The target is a GDSL-type esterase/lipase family protein from Ruminococcus gnavus.

Target sequence: MYNRGVGGFTTDDMLENMDVQVFDTEPSKIFINIGTNDISNPSISFEEALTHTITNYEKILVQTKEKLPETQVYMMAYYPVKEDAPLPKGEWGRTMFKNRNNTNIPIANEEVKKLADKFGYTYIDVNNGLTDVNGNLKEEYTIEGVHMYANAYRCVLENLKQYL

Starting binder sequence: MDEEDREIIELLLELLLALLSGDEEEYEELLEEFEDVFGNFEFYPEPDDAAYATIQLPNGEKIKILMAFNVPR

Co-folded model of the target and the binder:
């Protein structure tokens, strides 16, 4: 079941809803994973998608620091994908790993880590246990190489627990 | 972290897992338990795009979690 349009929740969507999504509850800690669906945009290059993602992410962090200066923010690494999964037919099969692949994801994660450092926030690599020996998202964790099943999210949440 | 805080965190994690897995029945059951005990949970009007949760710990501290789903493209 896919979301409409570009597919999935993006940094643009978050910026449109900052009061509701971030500020109204005045949290002392925020754990966030955002930008994976911006990065995947097949209509532009990875460099363009990453620049857009990080620019918007920085805007999110600026607003958060201004509105909630005492809040601790924990920024999560993006999940790996299974690039060696059988490709679906059609447009999906041609574009699914164009930008969001296991070569580019670590590059994006490094930029997220740099943003965390810039703002005095914490970067969390939640991906321990998600990958096989080849660095691909485990076959049992994904439908088609991108969408993760509940058992994958359980692994992510177990890794997150130590920071809560 | 004391035992009560740990129990709250474990319940939060089960709620988030139910949400992320799309188990609507489990989510509703856990949500009722959490709202009776721990306070408000927020779900954004664009469901299926991200999991959002806010939990208030007994010490008054609020934690917000936002996790965008990986959506195939």
């Amino acid at each position: 079941m896919y979301n409409r349009g570009v597919g999935g929740f993006t940094t643009d969507d978050m910026l449109e809803n900052m009061d509701v999504q971030v500020f109204d509850t005045e949290p002392s800690k925020i754990f966030i994973n955002i930008g994976t669906n911006d990065i995947s945009n097949p209509s532009i290059s990875f460099e363009e998608a990453l620049t857009h993602t990080i620019t918007n992410y920085e805007k999110i962090l600026v607003q958060t620091k201004e509105k909630l200066p005492e809040t601790q923010v924990y920024m999560m690494a993006y999940y790996p994908v299974k690039e060696d999964a059988p490709l679906p037919k059609g447009e999906w099969g041609r574009t699914m790993f164009k930008n969001r692949n296991n070569t580019n994801i670590p590059i994006a994660n490094e930029e997220v880590k740099k943003l965390a450092d810039k703002f005095g926030y914490t970067y969390i690599d939640v991906n321990n246990g998600l990958t096989d020996v080849n660095g691909n998202l485990k076959e049992e964790y994904t439908i088609e190489g991108v969408h993760m099943y509940a058992n994958a999210y359980r692994c992510v949440l177990e890794n997150l627990k130590q920071y809560l | 972290m004391d035992e009560e805080d740990r129990e709250i965190i474990e319940l939060l994690l089960e709620l988030l897992l139910a949400l992320l897995s799309g188990d609507e029945e489990e989510y509703e059951e856990l949500l009722e338990e959490f709202e009776d005990v721990f306070g408000n949970f927020e779900f954004y009007p664009e469901p299926d795009d991200a999991a959002y949760a806010t939990i208030q710990l007994p010490n008054g501290e609020k934690i917000k979690i936002l996790m965008a789903f990986n959506v195939p493209r």

Every structure and outcome here comes from computed predictions, not from measurements of binding.

## Round 1: Glu14, Asn70 and Arg73

Glu14→Tyr + Asn70→Ile + Arg73→Tyr in the binder was predicted to weaken binding. In the first helix, Tyr14 replaced a salt bridge to target Arg154 with a hydrogen bond. In the tail, Ile70 gave up a hydrogen bond to target Thr36, and Tyr73 lost one to the backbone of target Asn37. The binder also shifted, so no single change can be blamed.

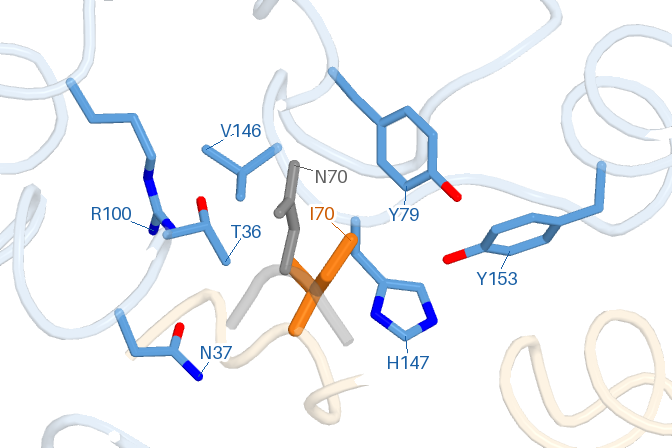
Asn70→Ile, with the old side chain in gray, the new one in orange, and target residues including Thr36, Tyr79 and Val146 in blue. These views use one predicted model apiece and draw its polar contacts as dashes; the discussion ignores those that don't recur across predictions.

## Round 2: Arg73

On its own, Arg73→Tyr left predicted binding about the same. The tyrosine touched target Pro42 instead of Asn37, Ser40 and Asn41, suggesting that the arginine's hydrogen bond was dispensable.

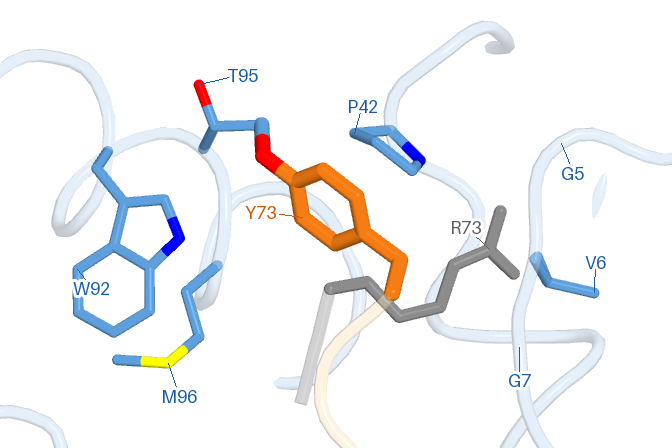
Arg73→Tyr with target residues including Gly7, Pro42 and Trp92.

## Round 3: Leu20

Leu20→Arg made little difference to predicted binding. This first-helix leucine had rested against target Tyr153 and Leu157, while arginine only grazed Tyr153. Its hydrophobic contact apparently contributed little.

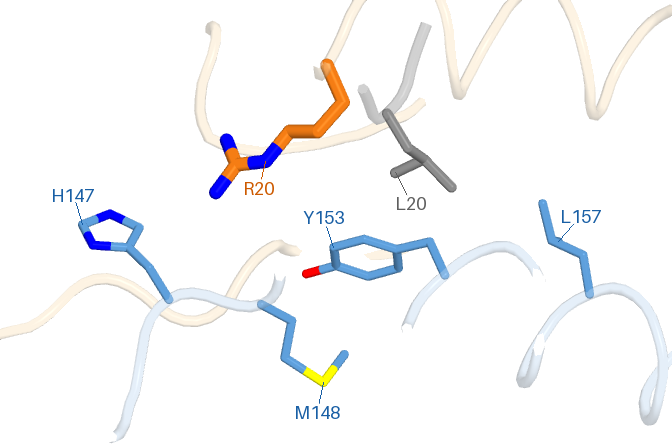
Leu20→Arg with target His147, Met148, Tyr153 and Leu157.

## Round 4: Asp49

Predicted binding held steady with Asp49→Gly. Removing this loop side chain erased most of its contact with target Gly8 and Phe9, so the aspartate was probably not an anchor.

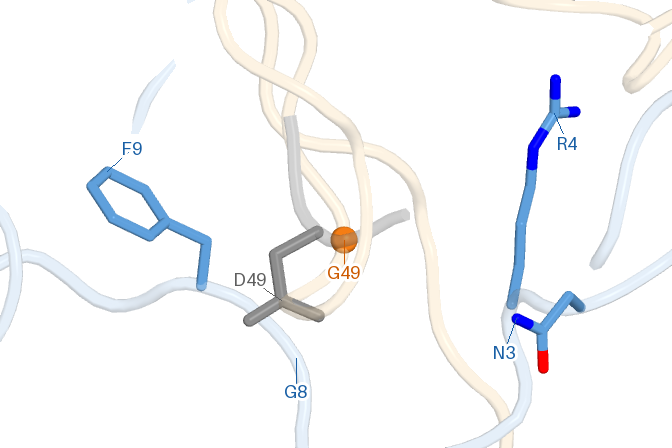
Asp49→Gly with target Asn3, Arg4, Gly8 and Phe9.

## Round 5: Leu13, Glu14 and Glu61

Leu13→Ile + Glu14→Thr + Glu61→Gln had no clear effect on predicted binding, and the starting design remained the current lead. Ile13 kept target Leu157 and Lys161 but lost Leu164, Thr14 dropped the salt bridge to target Arg154, and Gln61, on the third strand, lost a hydrogen bond to target Ser28. New contacts from that strand to target Tyr153 and Leu164 may have compensated.

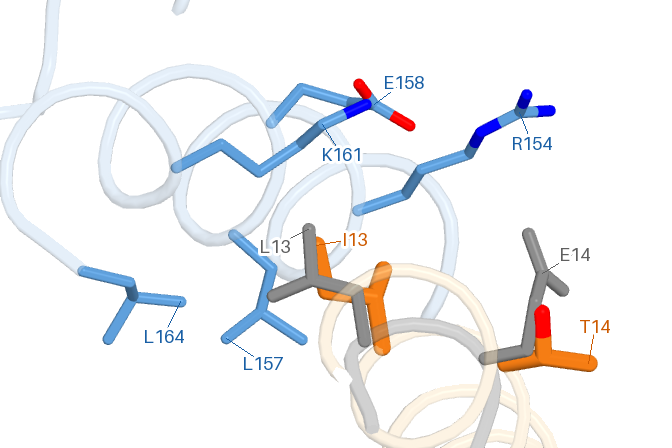
Leu13→Ile + Glu14→Thr with target residues including Arg154, Leu157, Lys161 and Leu164.

## Round 6: Leu17

Leu17→Phe was predicted to strengthen binding greatly, and this design became the current lead. From the first helix, leucine had touched target Ala150, Tyr153 and Arg154. Phenylalanine kept Tyr153 and reached Val156, Leu157 and Leu160 along the same target helix.

The larger ring probably filled this hydrophobic patch more completely. The gain came even though binder Glu10 lost its salt bridge to target Lys161.

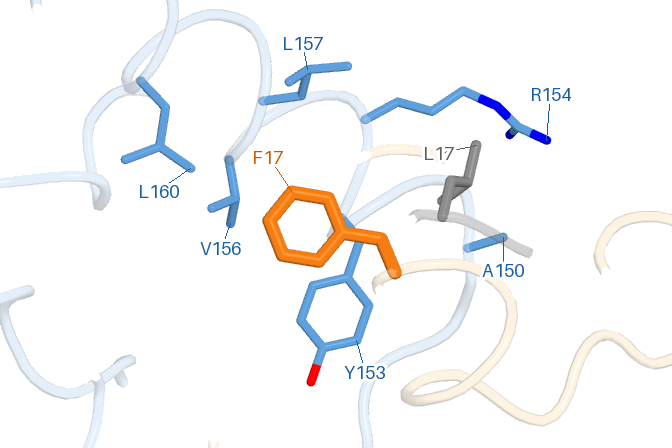
Leu17→Phe with target residues including Tyr153, Val156, Leu157 and Leu160.

## Round 7: Pro72

With Pro72→His, predicted binding weakened. The tail proline had nestled among target Trp92, Glu144, Val146 and His147, whereas histidine retained only Trp92. Proline's compact, rigid ring may have suited this version of the tail better.

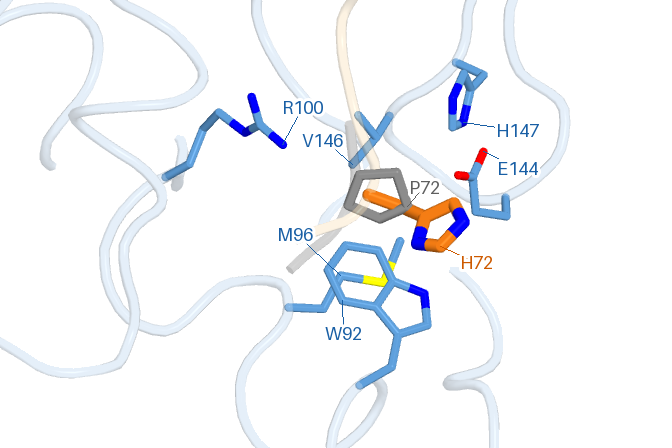
Pro72→His with target residues including Trp92, Glu144, Val146 and His147.

## Round 8: Met67 and Val71

The pair Met67→His + Val71→Gln was predicted to weaken binding. On the third strand, His67 stayed beside target Met76 and added hydrogen bonds to target Asn33 and Tyr79. In the tail, Gln71 kept its backbone hydrogen bonds but no longer lay against target Asn37. Taking polar groups out of water may have cost more than the new bonds repaid, though neither change was tested alone.

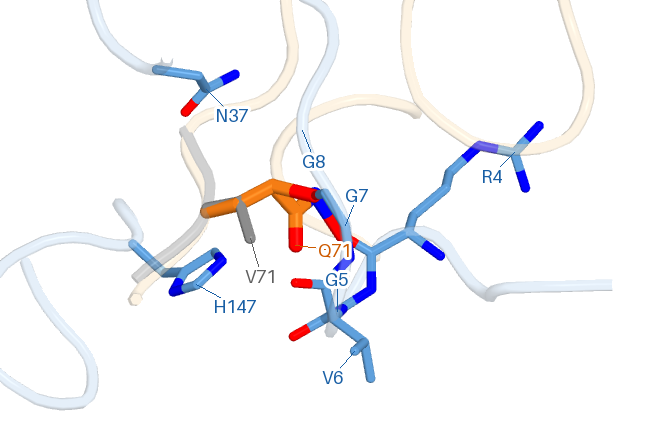
Val71→Gln with target residues including Gly7, Gly8 and Asn37.

## Round 9: Glu61

Glu61→Ser weakened predicted binding. In the current lead, the glutamate made a hydrogen bond to target Ser28 and a salt bridge to target Lys29, while the short, neutral serine only brushed Ser28. That salt bridge was absent from the starting design, which may explain why glutamine was tolerated in round 5.

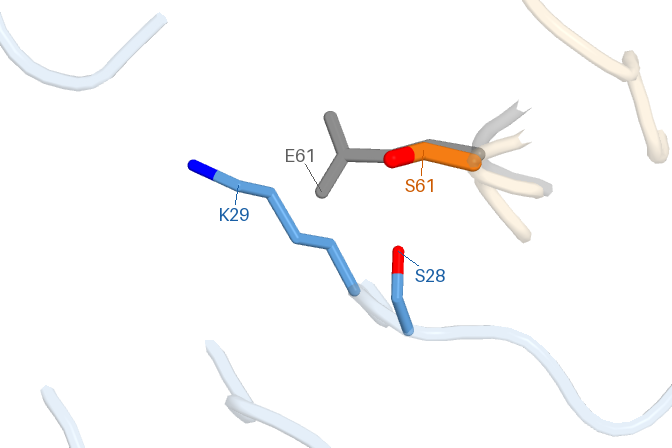
Glu61→Ser with target Ser28 and Lys29.

## Round 10: Ile63, Ala68 and Phe69

Ile63→Thr + Ala68→Val + Phe69→Val was predicted to weaken binding sharply. On the third strand, Thr63 kept target Phe31 but lost Lys29, and Val68 added contact with target Ile34. Just past the strand, Val69 lost the ring's contact with target Asn3. The salt bridge from binder Glu61 to target Lys29 also disappeared. These differences do not clearly account for so large a drop.

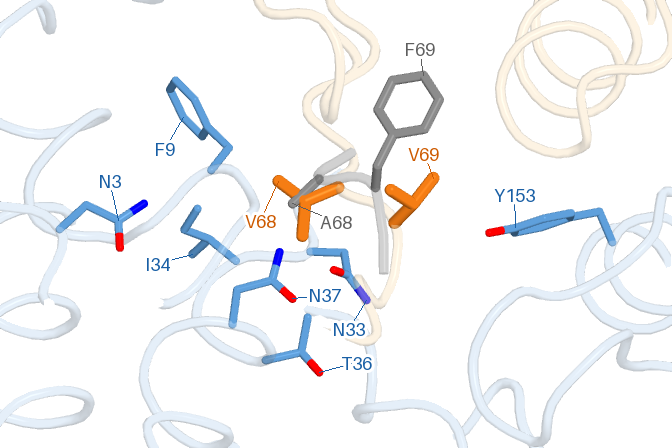
Ala68→Val + Phe69→Val with target residues including Asn3, Phe9, Asn33 and Ile34.

## Round 11: Leu13, Ser21 and Asn70

Together, Leu13→Phe + Ser21→Ala + Asn70→Pro were predicted to strengthen binding, and all joined Phe17 in the current lead. Phe13 kept target Leu157 and Leu160 while exchanging Leu164 for Phe31. Ala21 touched target Tyr149, Ala150 and Tyr153, as serine had. Pro70 lost a backbone hydrogen bond to target His147 and settled against Val146.

Fuller hydrophobic packing, alanine's preference for helices or a stiffer tail could each have helped, but their effects were not separated.

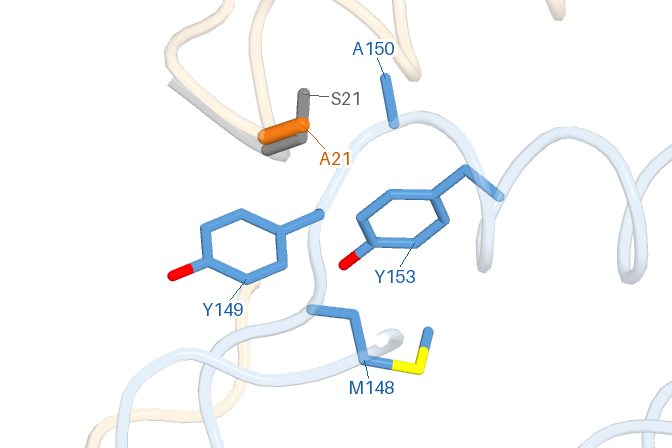
Ser21→Ala with target Met148, Tyr149, Ala150 and Tyr153.

## Round 12: Arg6 and Asp49

Predicted binding weakened with Arg6→Met + Asp49→Ser. Met6, in the first helix, still touched target Leu164, and Ser49 still met target Gly8 and Phe9, so the local contacts offer no explanation. Elsewhere, binder Glu26 lost a salt bridge to target Arg154, which may have contributed.

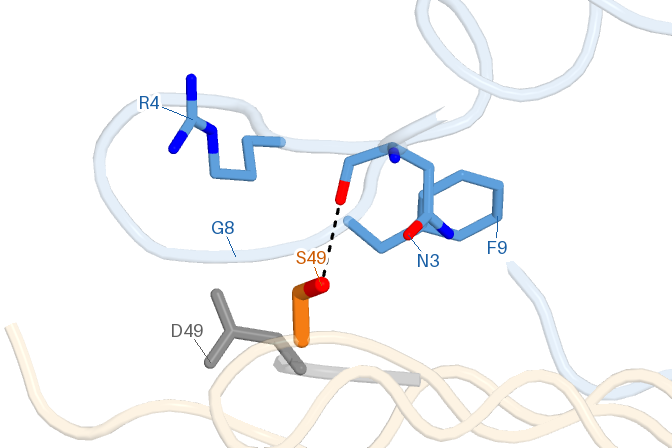
Asp49→Ser with target Asn3, Arg4, Gly8 and Phe9.

## Round 13: Leu20 and Leu30

Leu20→Ala + Leu30→Lys was predicted to strengthen binding, and both changes were carried into the current lead. The smaller Ala20 still reached target Tyr153, while position 30, in the second helix, had no lasting target contact before or after. Binder Tyr52 gained contact with target Phe9 as binder Leu66 lost it. The contacts leave the gain unexplained, though the binder's own packing may have adjusted.

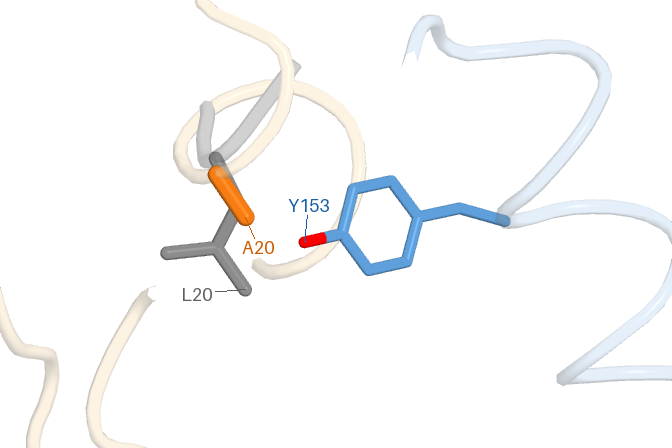
Leu20→Ala with target Tyr153.

## Round 14: Ile9

Ile9→Leu left predicted binding essentially unchanged and was not kept. Both side chains leaned on target Leu164 from the first helix, consistent with their similar size and hydrophobicity.

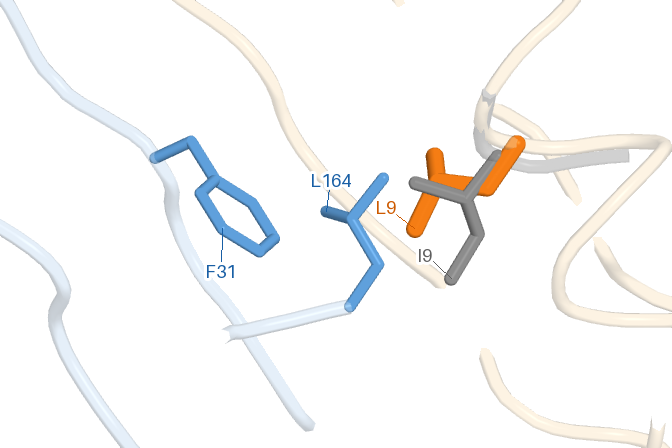
Ile9→Leu with target Phe31 and Leu164.

## Round 15: Tyr52 and Ala68

Tyr52→Phe + Ala68→Val was predicted neither to strengthen nor to weaken binding. On the second strand, Phe52 kept target Phe9 and Gln21 and added Met14, while Val68 made fuller contact with target Asn33. The extra contact brought no evident benefit, but the result makes Val68 a less likely cause of the drop in round 10.

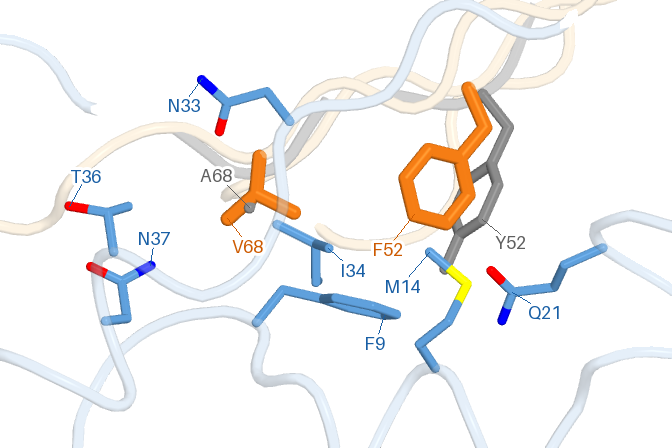
Tyr52→Phe + Ala68→Val with target residues including Phe9, Met14, Gln21 and Asn33.

## Round 16: Glu46, Pro72 and Arg73

Predicted binding stayed level with Glu46→Arg + Pro72→His + Arg73→Asn. Arg46 reached target Phe9 from a loop position that had made no stable contact. His72 traded target Glu144 and Val146 for Trp92 and Met96, and Asn73 left target Gly7 for Val6, Pro42 and a hydrogen bond to Ser40. These contacts, or the Pro70 now in the tail, may have offset the histidine's cost in round 7.

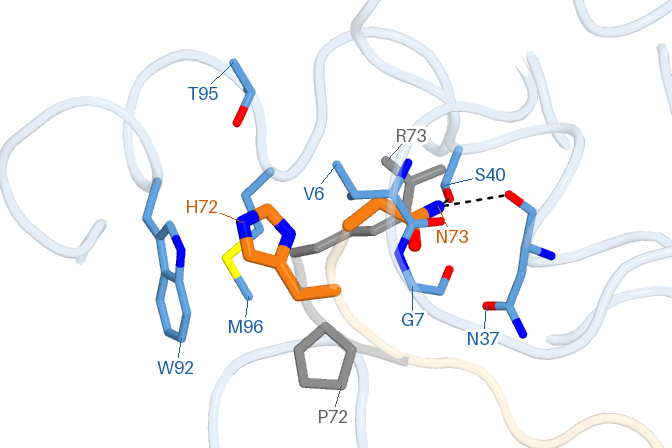
Pro72→His + Arg73→Asn with target residues including Val6, Ser40, Trp92 and Met96.

## Round 17: Phe17 and Lys64

Phe17→Tyr + Lys64→Asp made no appreciable difference to predicted binding. Tyr17 lost target Leu160 but kept Tyr153, Val156 and Leu157. On the third strand, Asp64 hydrogen-bonded to target Thr25 instead of the Gln21 backbone, and its own backbone still paired with target Lys29 and Phe31. Preserving the aromatic ring and the strand pairing was perhaps enough.

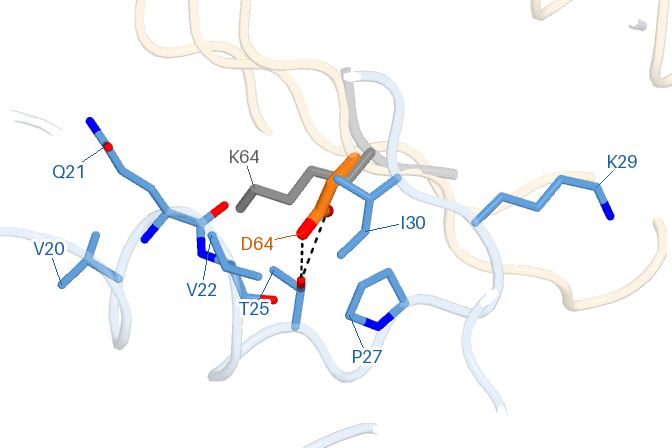
Lys64→Asp with target residues including Gln21, Thr25, Pro27 and Lys29.

## Round 18: Glu46

Tried alone, Glu46→Arg left predicted binding where it was. Unlike glutamate, arginine rested on target Phe9, but binder Asp23 and Arg73 lost touch with target Ala150 and Gly7, respectively, possibly cancelling any benefit.

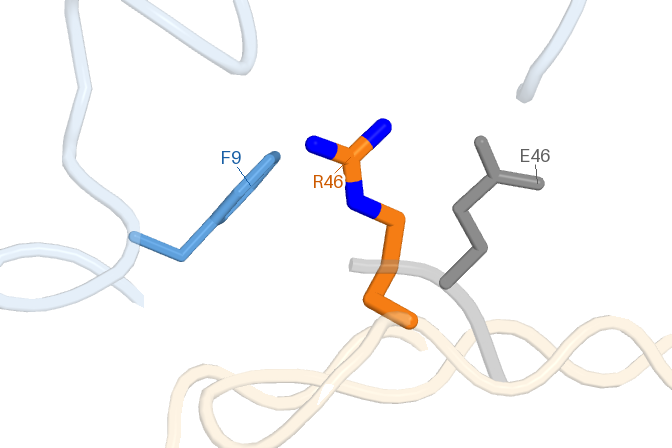
Glu46→Arg with target Phe9.

## Round 19: Ile63

Ile63→Ala was predicted to leave binding about the same. Isoleucine had lain against target Lys29 and Phe31, whereas alanine only skimmed Pro27 and Lys29. Binder Ile9 picked up contact with target Phe31, perhaps covering the loss. This tolerance points toward Phe69→Val in round 10, although threonine at position 63 or the combination could also have been responsible.

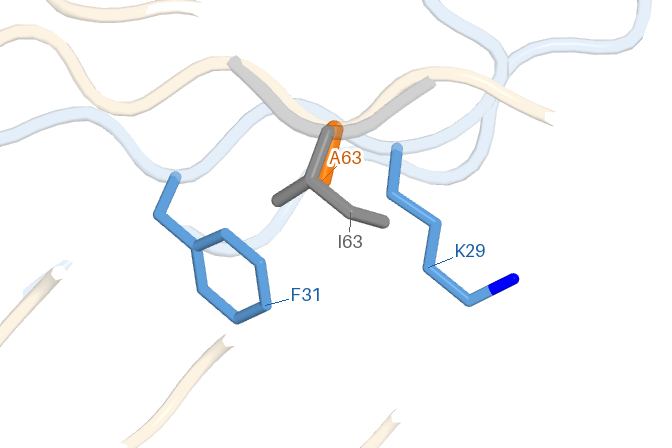
Ile63→Ala with target Lys29 and Phe31.

## What the target wants from a binder

The best design came from round 13 and was predicted to bind far more strongly than the start, with a confidently modelled interface. It carried Leu13→Phe + Leu17→Phe + Leu20→Ala + Ser21→Ala + Leu30→Lys + Asn70→Pro.

Final binder sequence: MDEEDREIIELLFELLFALAAGDEEEYEEKLEEFEDVFGNFEFYPEPDDAAYATIQLPNGEKIKILMAFPVPR

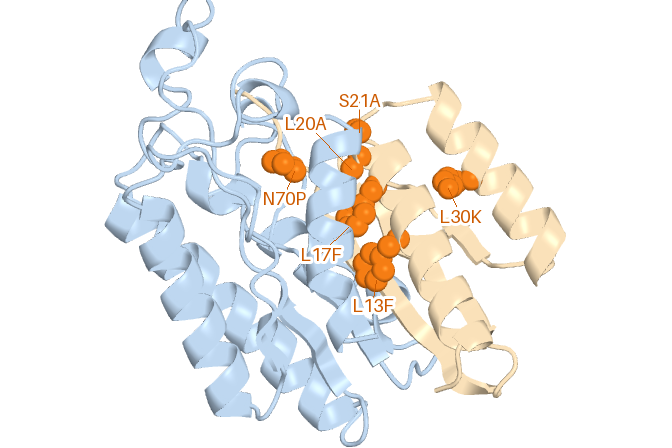
The final complex, with the target in pale blue, the binder in pale orange and side chains that differ from the start as orange spheres.

Above all, the predictions favor an aromatic ring at binder position 17, against target Tyr153, Val156, Leu157 and Leu160. They also favor Phe13 reaching toward target Phe31, small Ala20 and Ala21 beside target Tyr153, Pro70 against target Val146, and Lys30 away from the interface, although these gained support only in combinations.

Binder residues 62 to 68 form a strand whose backbone pairs with target Ser28 to Asn33. The predictions allow some side-chain variety at positions 63, 64 and 68, but favor glutamate at 61, within reach of target Lys29.

Around the tail, they favor keeping the nonpolar Met67, Phe69, Val71 and Pro72, with only Pro72 tested alone. They argue against serine at 61, polar residues at 67 and 71 together, an isolated histidine swap at 72, and the combined changes of rounds 1, 10 and 12. Simply adding contacts or hydrogen bonds did not reliably help, and the clearest predicted gain came from fitting a larger ring to the target's hydrophobic helix face.